Designing a nanobody against a CMP/dCMP-type deaminase domain-containing protein

The target, a CMP/dCMP-type deaminase domain-containing protein, was represented by this sequence: MADETIVLNQLDEARLARQLKWDRRFLEIAQKVADWSKDPSTKVGTIIIDRNNRLVSTGYNGFPQGVLDLPERYNDRNAKYSMIIHSELNAIIFAKRDLRGYTLYSYPLQPCDRCAGPIIQTGIKRCVAPPCPPDKDTRWQKSFQVAQTMFKEAGVRLDLIELSPKYLGGISA

The starting nanobody, numbered sequentially rather than by an antibody scheme, was: QVQLVESGGGLVQAGGSLRLSCAASGSISSLYGMGWYRQAPGKQRELVAAIVYVSYIKYADSVKGRFTLSRDNAKNTVYLQMNSLKPEDTAVYYCNVIDEDKYWGQGTQVTVSS

Modelled complex:
């Protein structure tokens, strides 16, 4: 009897290798988008990719268009929390199209619990991000655990991939 | 290019256990997918266990529940804990990256006697 599992595993390996290659490429783009954020402490970038590896949307965390980017607002925790739009939400809003079956890339952090709901409601089927650093605040870790639970229950795949230093700092001209 | 060196093979009776090690010459946290392969005499090399992303681990059906893959980034080492070994597990075992281009080391021989 031919082992159909062995043949499928070889095909799965090649597709996995290609997926990993593109996931690294798209996280690097999300990293570049994050650099556009004016938040002095936490710069987050998001991109959305269709089923054919085409870039559909970008977003970074920031105040809504037309709201002044005054430094004192970014330095005042309460003002910042009230005014800031997360990169994931900006990417979703700016897409202006159906996102069912698409993949969302977030850098340097996975979507938090507040963004997981909207992501699920768009029909996005996969999120990719770096893992949360182990020294992050317990509140951040709890938020990410809640988001992971929501994604698992809703059938949204979350893949965490650690970028090497050469990809994080070594994309040279 | 990360060099990967396998060790930990040996002769063991059926039902026994072995732990294979895959030592990397560079940081394995920068490797996005790694796997253990095996090749029995006269057969093609097959992937038996893979770890991709931070925690996504996949096993071939023939080893699921018996083999456990783990990673120690501080030691730049990936492990394959093989329990409940069967004569059918006899092979040369290799570790490698999950990549389009691969370079194979010498591997480590595992022999399971009945």
């Amino acid at each position: 009897m031919a082992d159909e599992t062995i043949v499928l595993n070889q095909l799965d390996e090649a597709r996995l290798a290609r997926q990993l290659k593109w996931d690294r490429r798209f996280l690097e783009i999300a990293q570049k988008v994050a650099d556009w954020s004016k938040d002095p402490s936490t710069k987050v970038g998001t991109i959305i990719i269709d089923r054919n590896n085409r870039l559909v949307s970008t977003g970074y965390n920031g105040f809504p268009q037309g709201v002044l980017d005054l430094p004192e607002r970014y330095n005042d925790r309460n003002a910042k929390y009230s005014m800031i739009i997360h990169s994931e939400l900006n990417a979703i809003i700016f897409a202006k199209r159906d996102l069912r079956g698409y993949t969302l890339y977030s850098y340097p952090l996975q979507p938090c619990d507040r963004c997981a709901g909207p992501i699920i409601q768009t029909g996005i089927k996969r999120c990719v991000a770096p893992p949360c650093p182990p020294d992050k605040d317990t509140r951040w870790q709890k938020s990410f655990q809640v988001a992971q639970t929501m994604f698992k229950e809703a059938g949204v795949r979350l893949d965490l991939i650690e970028l090497s230093p050469k990809y994080l700092g070594g994309i040279s001209a | 290019q990360v060099q990967l060196v396998e060790s930990g093979g040996g002769l063991v009776q059926a039902g026994g256990s072995l732990r294979l090690s895959c030592a990397a010459s560079g940081s394995i946290s920068s490797l996005y997918g790694m796997g253990w392969y095996r090749q029995a005499p006269g057969k093609q090399r097959e992937l038996v266990a893979a770890i991709v992303y931070v925690s996504y681990i996949k096993y071939a059906d023939s080893v699921k529940g018996r083999f456990t893959l783990s990673r120690d980034n501080a030691k730049n080492t990936v492990y394959l804990q093989m329990n409940s070994l069967k004569p059918e597990d006899t092979a040369v075992y290799y570790c490698n990256v999950i990549d389009e281009d691969k370079y194979w080391g010498q591997g480590t021989q595992v022999t399971v006697s009945s």

All structures and binding outcomes here were computed, and none was measured experimentally.

The first variant carried Y53E in the binder's CDR2, and predicted binding suffered greatly relative to the starting design. Y53 had hydrogen-bonded to target Q19, D23 and R126 while resting against L20, D159 and I161. With glutamate, no reliable binding arrangement emerged. Losing the ring and bringing a negative charge near target D23 and D159 were both plausible causes.

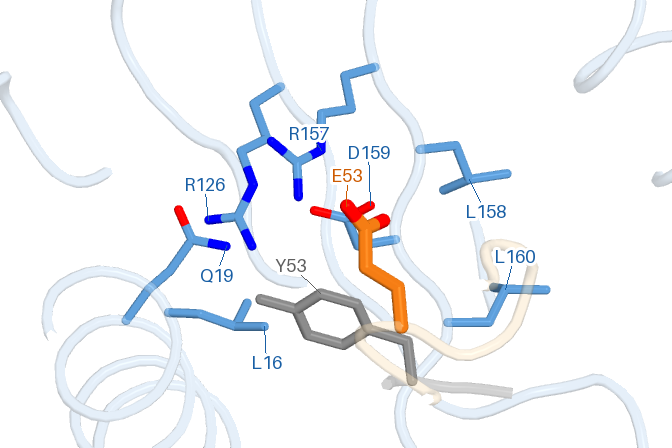
Y53E overlaid on the starting pose near target Q19, R126 and D159, with the old side chain gray, the new one orange and target residues blue. Each close-up shows one of several predicted models, with close polar atoms joined by dashes; the text counts only contacts that most of the models share.

The V52P variant, also in CDR2, was expected to bind more tightly than the starting design, and it became the parent, the best design so far and the basis for further substitutions. Proline touched target helix residues L16 and L20, as valine had. The binder shifted, its S30 losing contact with target S164 and its Y32 with target R24 and I161. These contacts did not explain the gain, though proline may have stiffened the loop favorably.

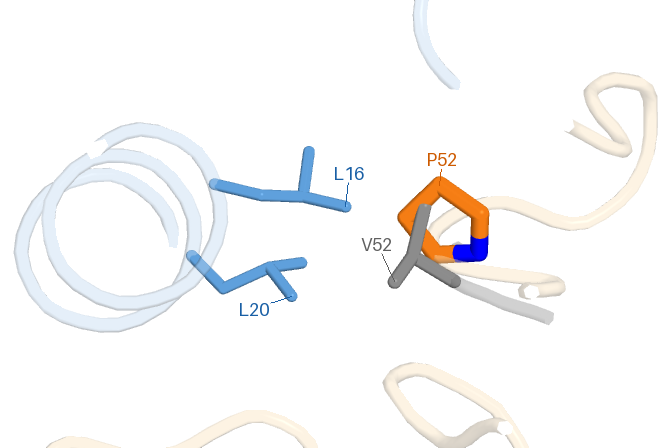
V52P beside target L16 and L20.

In comparison to the parent, the binder carrying S55N in CDR2 showed a predicted gain in affinity, and the substitution was kept. Serine had made no lasting contact. Asparagine lay against target L160 and hydrogen-bonded to the backbone of L158 and L160, suggesting that its amide could reach a target strand that the shorter serine could not.

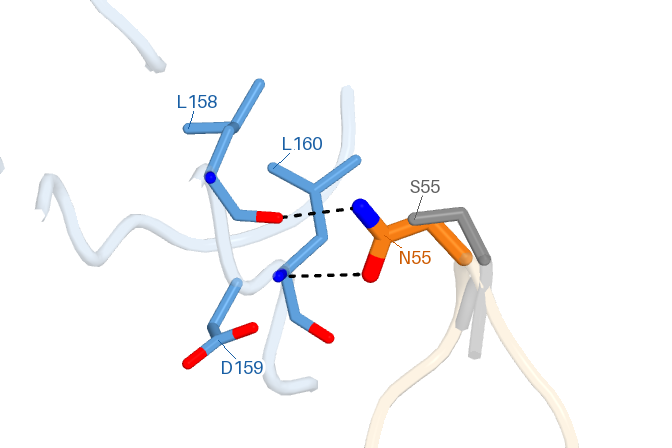
S55N beside target L158, D159 and L160.

As a variant of the parent, Y53Q with V54W was a far weaker binder in the prediction. Besides the contacts of Y53, the parent had a backbone hydrogen bond from V54 to target L160, with the valine nestled against L160 and E162. The variant could not be placed with confidence. Either the missing tyrosine ring or the bulky tryptophan might have been responsible.

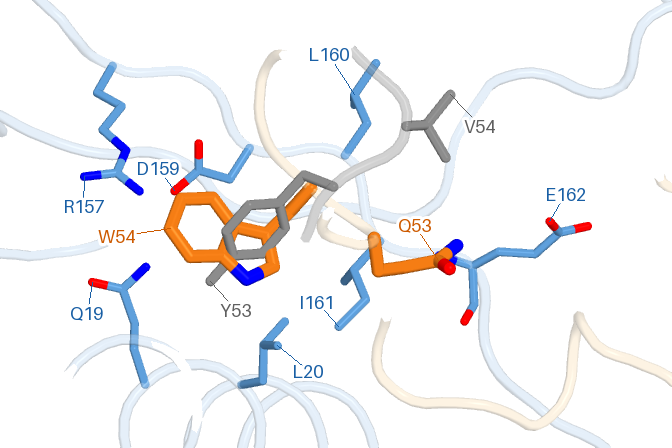
Y53Q and V54W overlaid on the parent's pose near target Q19, L20, L160 and E162.

With I98V in CDR3, modelled binding suffered badly. Valine still met target L16, A17 and L20, but the binder sat differently. The unchanged partners did not account for so large a loss; perhaps isoleucine's extra carbon was needed to fill this hydrophobic patch on the helix.

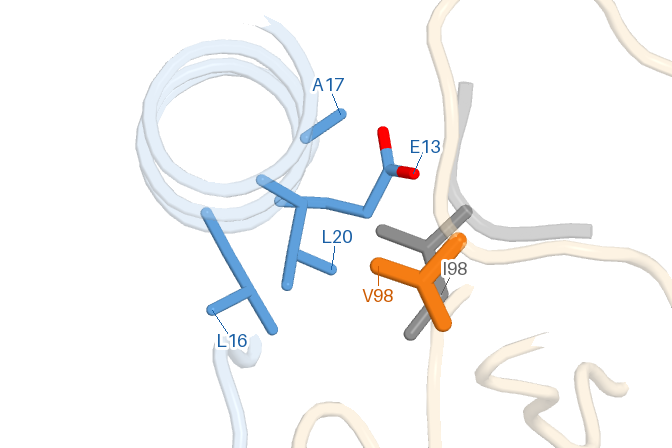
I98V beside target L16, A17 and L20.

The variant combining S27K in CDR1 with Y56R in CDR2 was expected to bind much less tightly than the parent. S27 had no regular partner, whereas Y56 had hydrogen-bonded to target R157. No dependable complex emerged. Repulsion between the new arginine and target R157 was a reasonable suspicion, although the two substitutions were not separated.

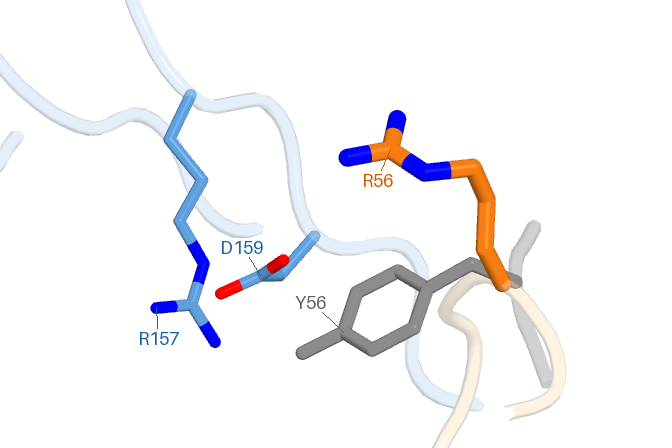
Y56R overlaid on the parent's pose near target R157 and D159.

Compared with the parent, the binder carrying N55W showed a large loss of predicted affinity. Asparagine had bonded to the backbone of target L158 and L160, while tryptophan left the binder's position uncertain. A large indole probably could neither fit against the strand nor reproduce the amide's hydrogen bonding.

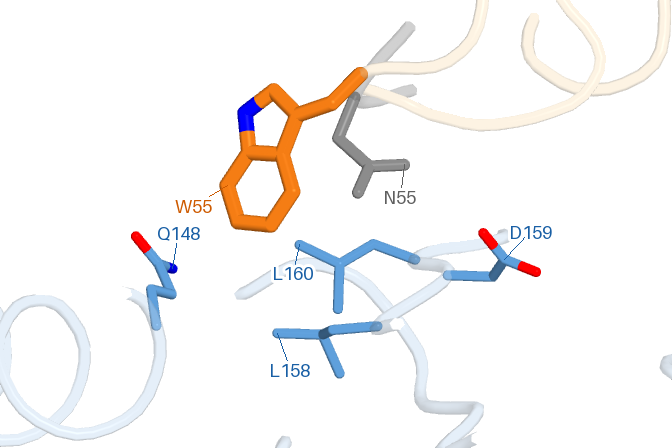
N55W near target Q148, L158 and L160.

As a variant of the parent, P52S was computed to be a much weaker binder. Proline had leaned on target L16 and L20, and serine gave no convincing pose. Since both valine and proline had supported a complex, these leucines appeared to prefer a compact nonpolar neighbor to a small polar one.

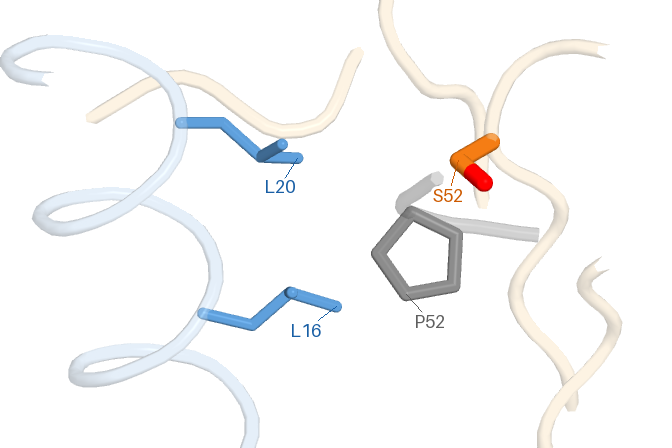
P52S beside target L16 and L20.

In the case of I98T, predicted binding fell steeply. Isoleucine's contacts with target L16, A17 and L20 gave way to an unresolved interface. Threonine keeps the branched shape but is shorter and bears a hydroxyl, which would be costly to bury among these nonpolar side chains.

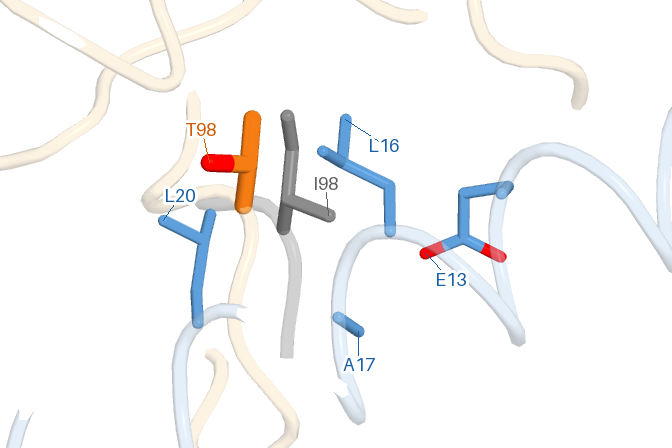
I98T beside target L16, A17 and L20.

The Y53K variant was expected to bind far less tightly than the parent, and no trustworthy pose was found. Lysine can donate hydrogen bonds, but its flexible chain presumably could not replace a flat ring against target L20, D159, L160 and I161. With both charges now disfavored here, repulsion from the target's acids seemed an incomplete explanation for Y53E.

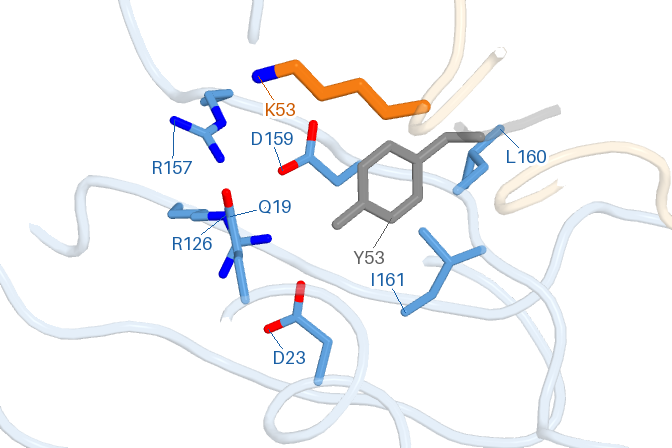
Y53K near target Q19, D23, R126 and D159.

In comparison to the parent, the binder carrying K58E in CDR2 showed a gain in modelled affinity and became the new parent. Lysine had formed a salt bridge with target D12; glutamate formed one with target R15 instead. This surface offered partners of either charge, and the result suggested that an acid suited the local geometry or electrostatics better.

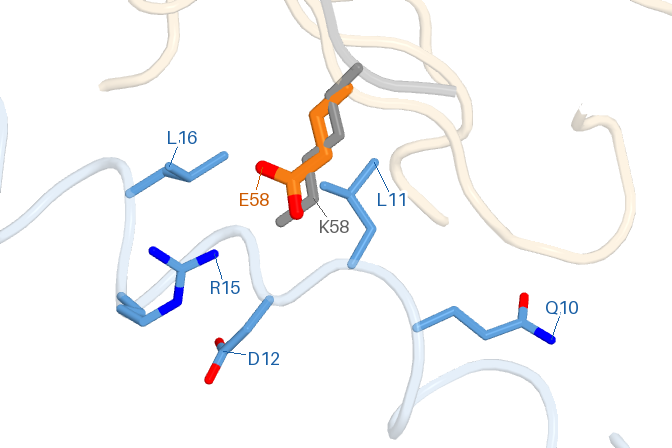
K58E near target L11, D12 and R15.

As a variant of this parent, V54A was a weaker predicted binder. Alanine kept the backbone hydrogen bond to target L160 and still touched that residue, but lost valine's contacts with target P131 and E162. The cost therefore seemed to come from reduced side-chain packing.

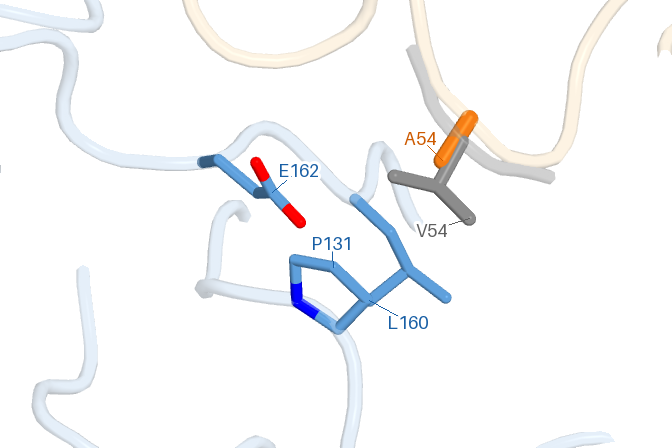
V54A beside target P131, L160 and E162.

With Y53L, computed binding suffered severely. The binder moved, and leucine retained contact with target D159 and I161 while losing L20, L160 and the hydrogen bonds to Q19, D23 and R126. Hydrophobicity alone was apparently insufficient at a site where tyrosine supplied both a broad ring and a polar tip.

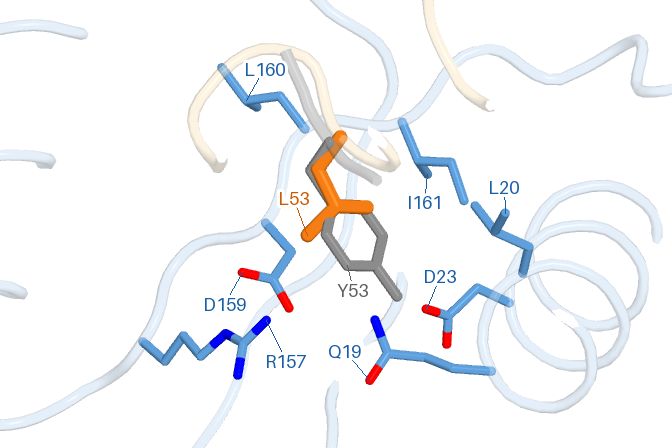
Y53L near target L20, D23, D159 and I161.

The variant pairing V54A with Y56R was expected to bind much less tightly than the parent. V54 had contacted target P131, L160 and E162, and Y56 had lain against target R157, but the variant had no well-defined placement. Because V54A alone had cost less, arginine probably added to the damage, perhaps by facing another positive charge.

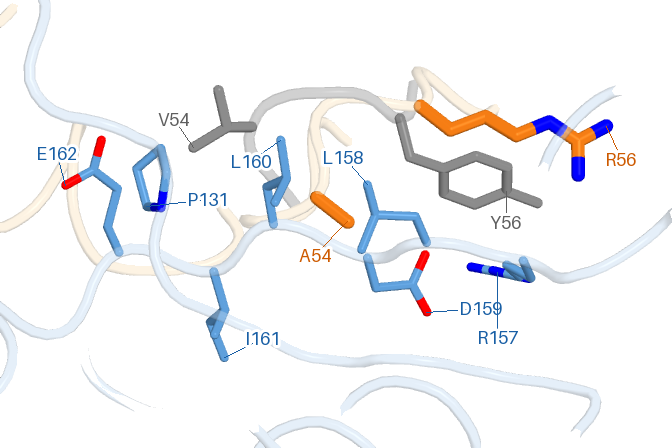
V54A and Y56R overlaid on the parent's pose near target P131, R157 and L160.

Relative to the parent, the binder carrying P52Y and Y53E showed a large predicted loss of affinity. The original residues had both touched target L20, and their replacements yielded no credible complex. Y53E had already been very damaging in the starting design, so little could be concluded about tyrosine at position 52.

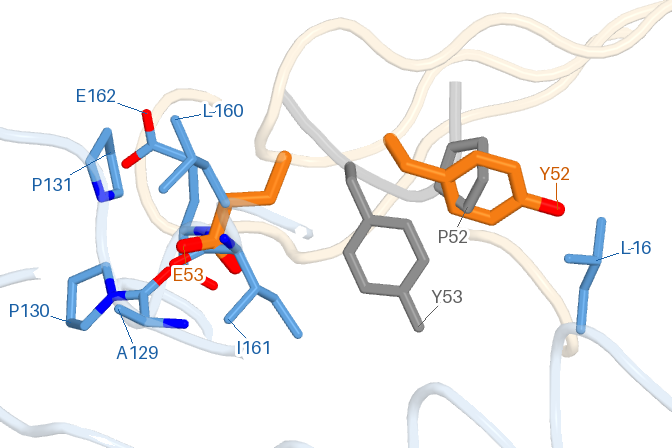
P52Y and Y53E overlaid on the parent's pose near target L16, P131, L160 and I161.

As a variant of the parent, M34I in CDR1 was predicted to be about an equally effective binder, and it was not carried forward. Neither methionine nor isoleucine consistently touched the target, in keeping with a tolerated hydrophobic exchange outside the interface.

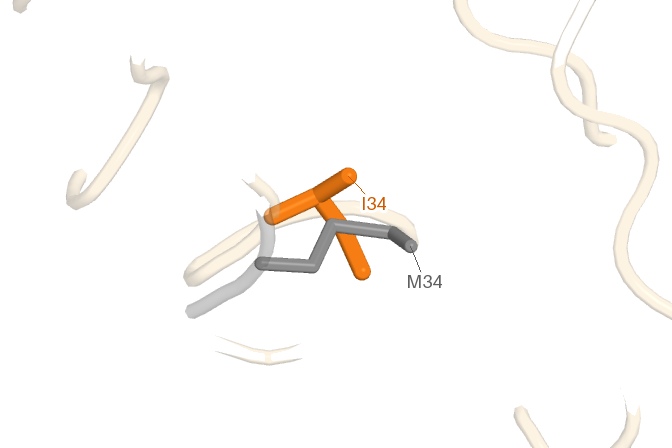
M34I, with no target residue near enough to be drawn.

With Y32T in CDR1 and Y56Q in CDR2, predicted binding improved, and both substitutions were kept. Y32 had rested on target R24 and E162, whereas threonine only grazed E162. Q56 preserved tyrosine's contact with target R157 and added hydrogen bonds to D159 and the backbone of L158. Binder E58 also gained a salt bridge to target R157. These polar contacts offered a plausible explanation, but neither substitution was tested alone.

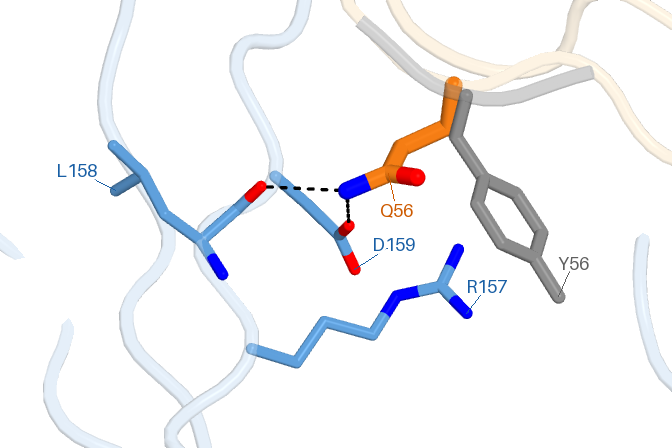
Y56Q beside target R157, L158 and D159.

The I98A variant was expected to bind far less tightly than its parent. Alanine merely brushed target L20 and no longer reached L16 or A17. As the binder shifted, its T32 gained contact with target I161, but its S30 left target E162, its P52 left target L20, and its Y37 lost a hydrogen bond to target E13. Isoleucine thus appeared to help seat the wider interface.

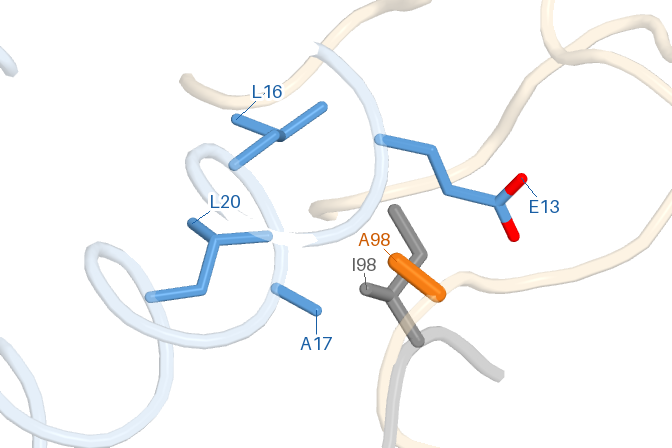
I98A near target E13, L16, A17 and L20.

The best design overall carried Y32T, V52P, S55N, Y56Q and K58E. It had a confidently modelled interface and was predicted to bind far better than the starting nanobody.

Its sequence was: QVQLVESGGGLVQAGGSLRLSCAASGSISSLTGMGWYRQAPGKQRELVAAIPYVNQIEYADSVKGRFTLSRDNAKNTVYLQMNSLKPEDTAVYYCNVIDEDKYWGQGTQVTVSS

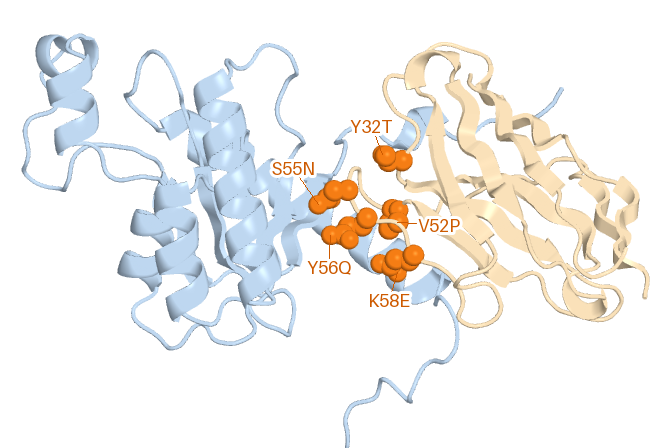
The whole final complex, with the target pale blue, the binder pale orange and side chains that differ from the start as orange spheres.

Taken together, the predictions favored a binder that covered the target's helical patch at L16, A17 and L20 while hydrogen-bonding along its R157 to I161 strand. On the helix, they preferred proline at binder position 52 and the full bulk of isoleucine at 98. Tyrosine at 53 bridged helix and strand, and no tested replacement matched it. Along the strand, they favored valine over alanine at 54 and the small amide of asparagine at 55, with glutamine at 56 supported only in combination with T32.

Around this core, the predictions preferred an acid at binder position 58, facing target R15 and R157. Binder Y37, L47 and K102 met target E13, and binder E100 paired with target K21, although these positions were never varied. The changes to avoid, on the computed evidence, were replacing Y53, shrinking I98 or V54, introducing serine at 52 or tryptophan at 55, and probably placing a positive charge at 56 beside target R157.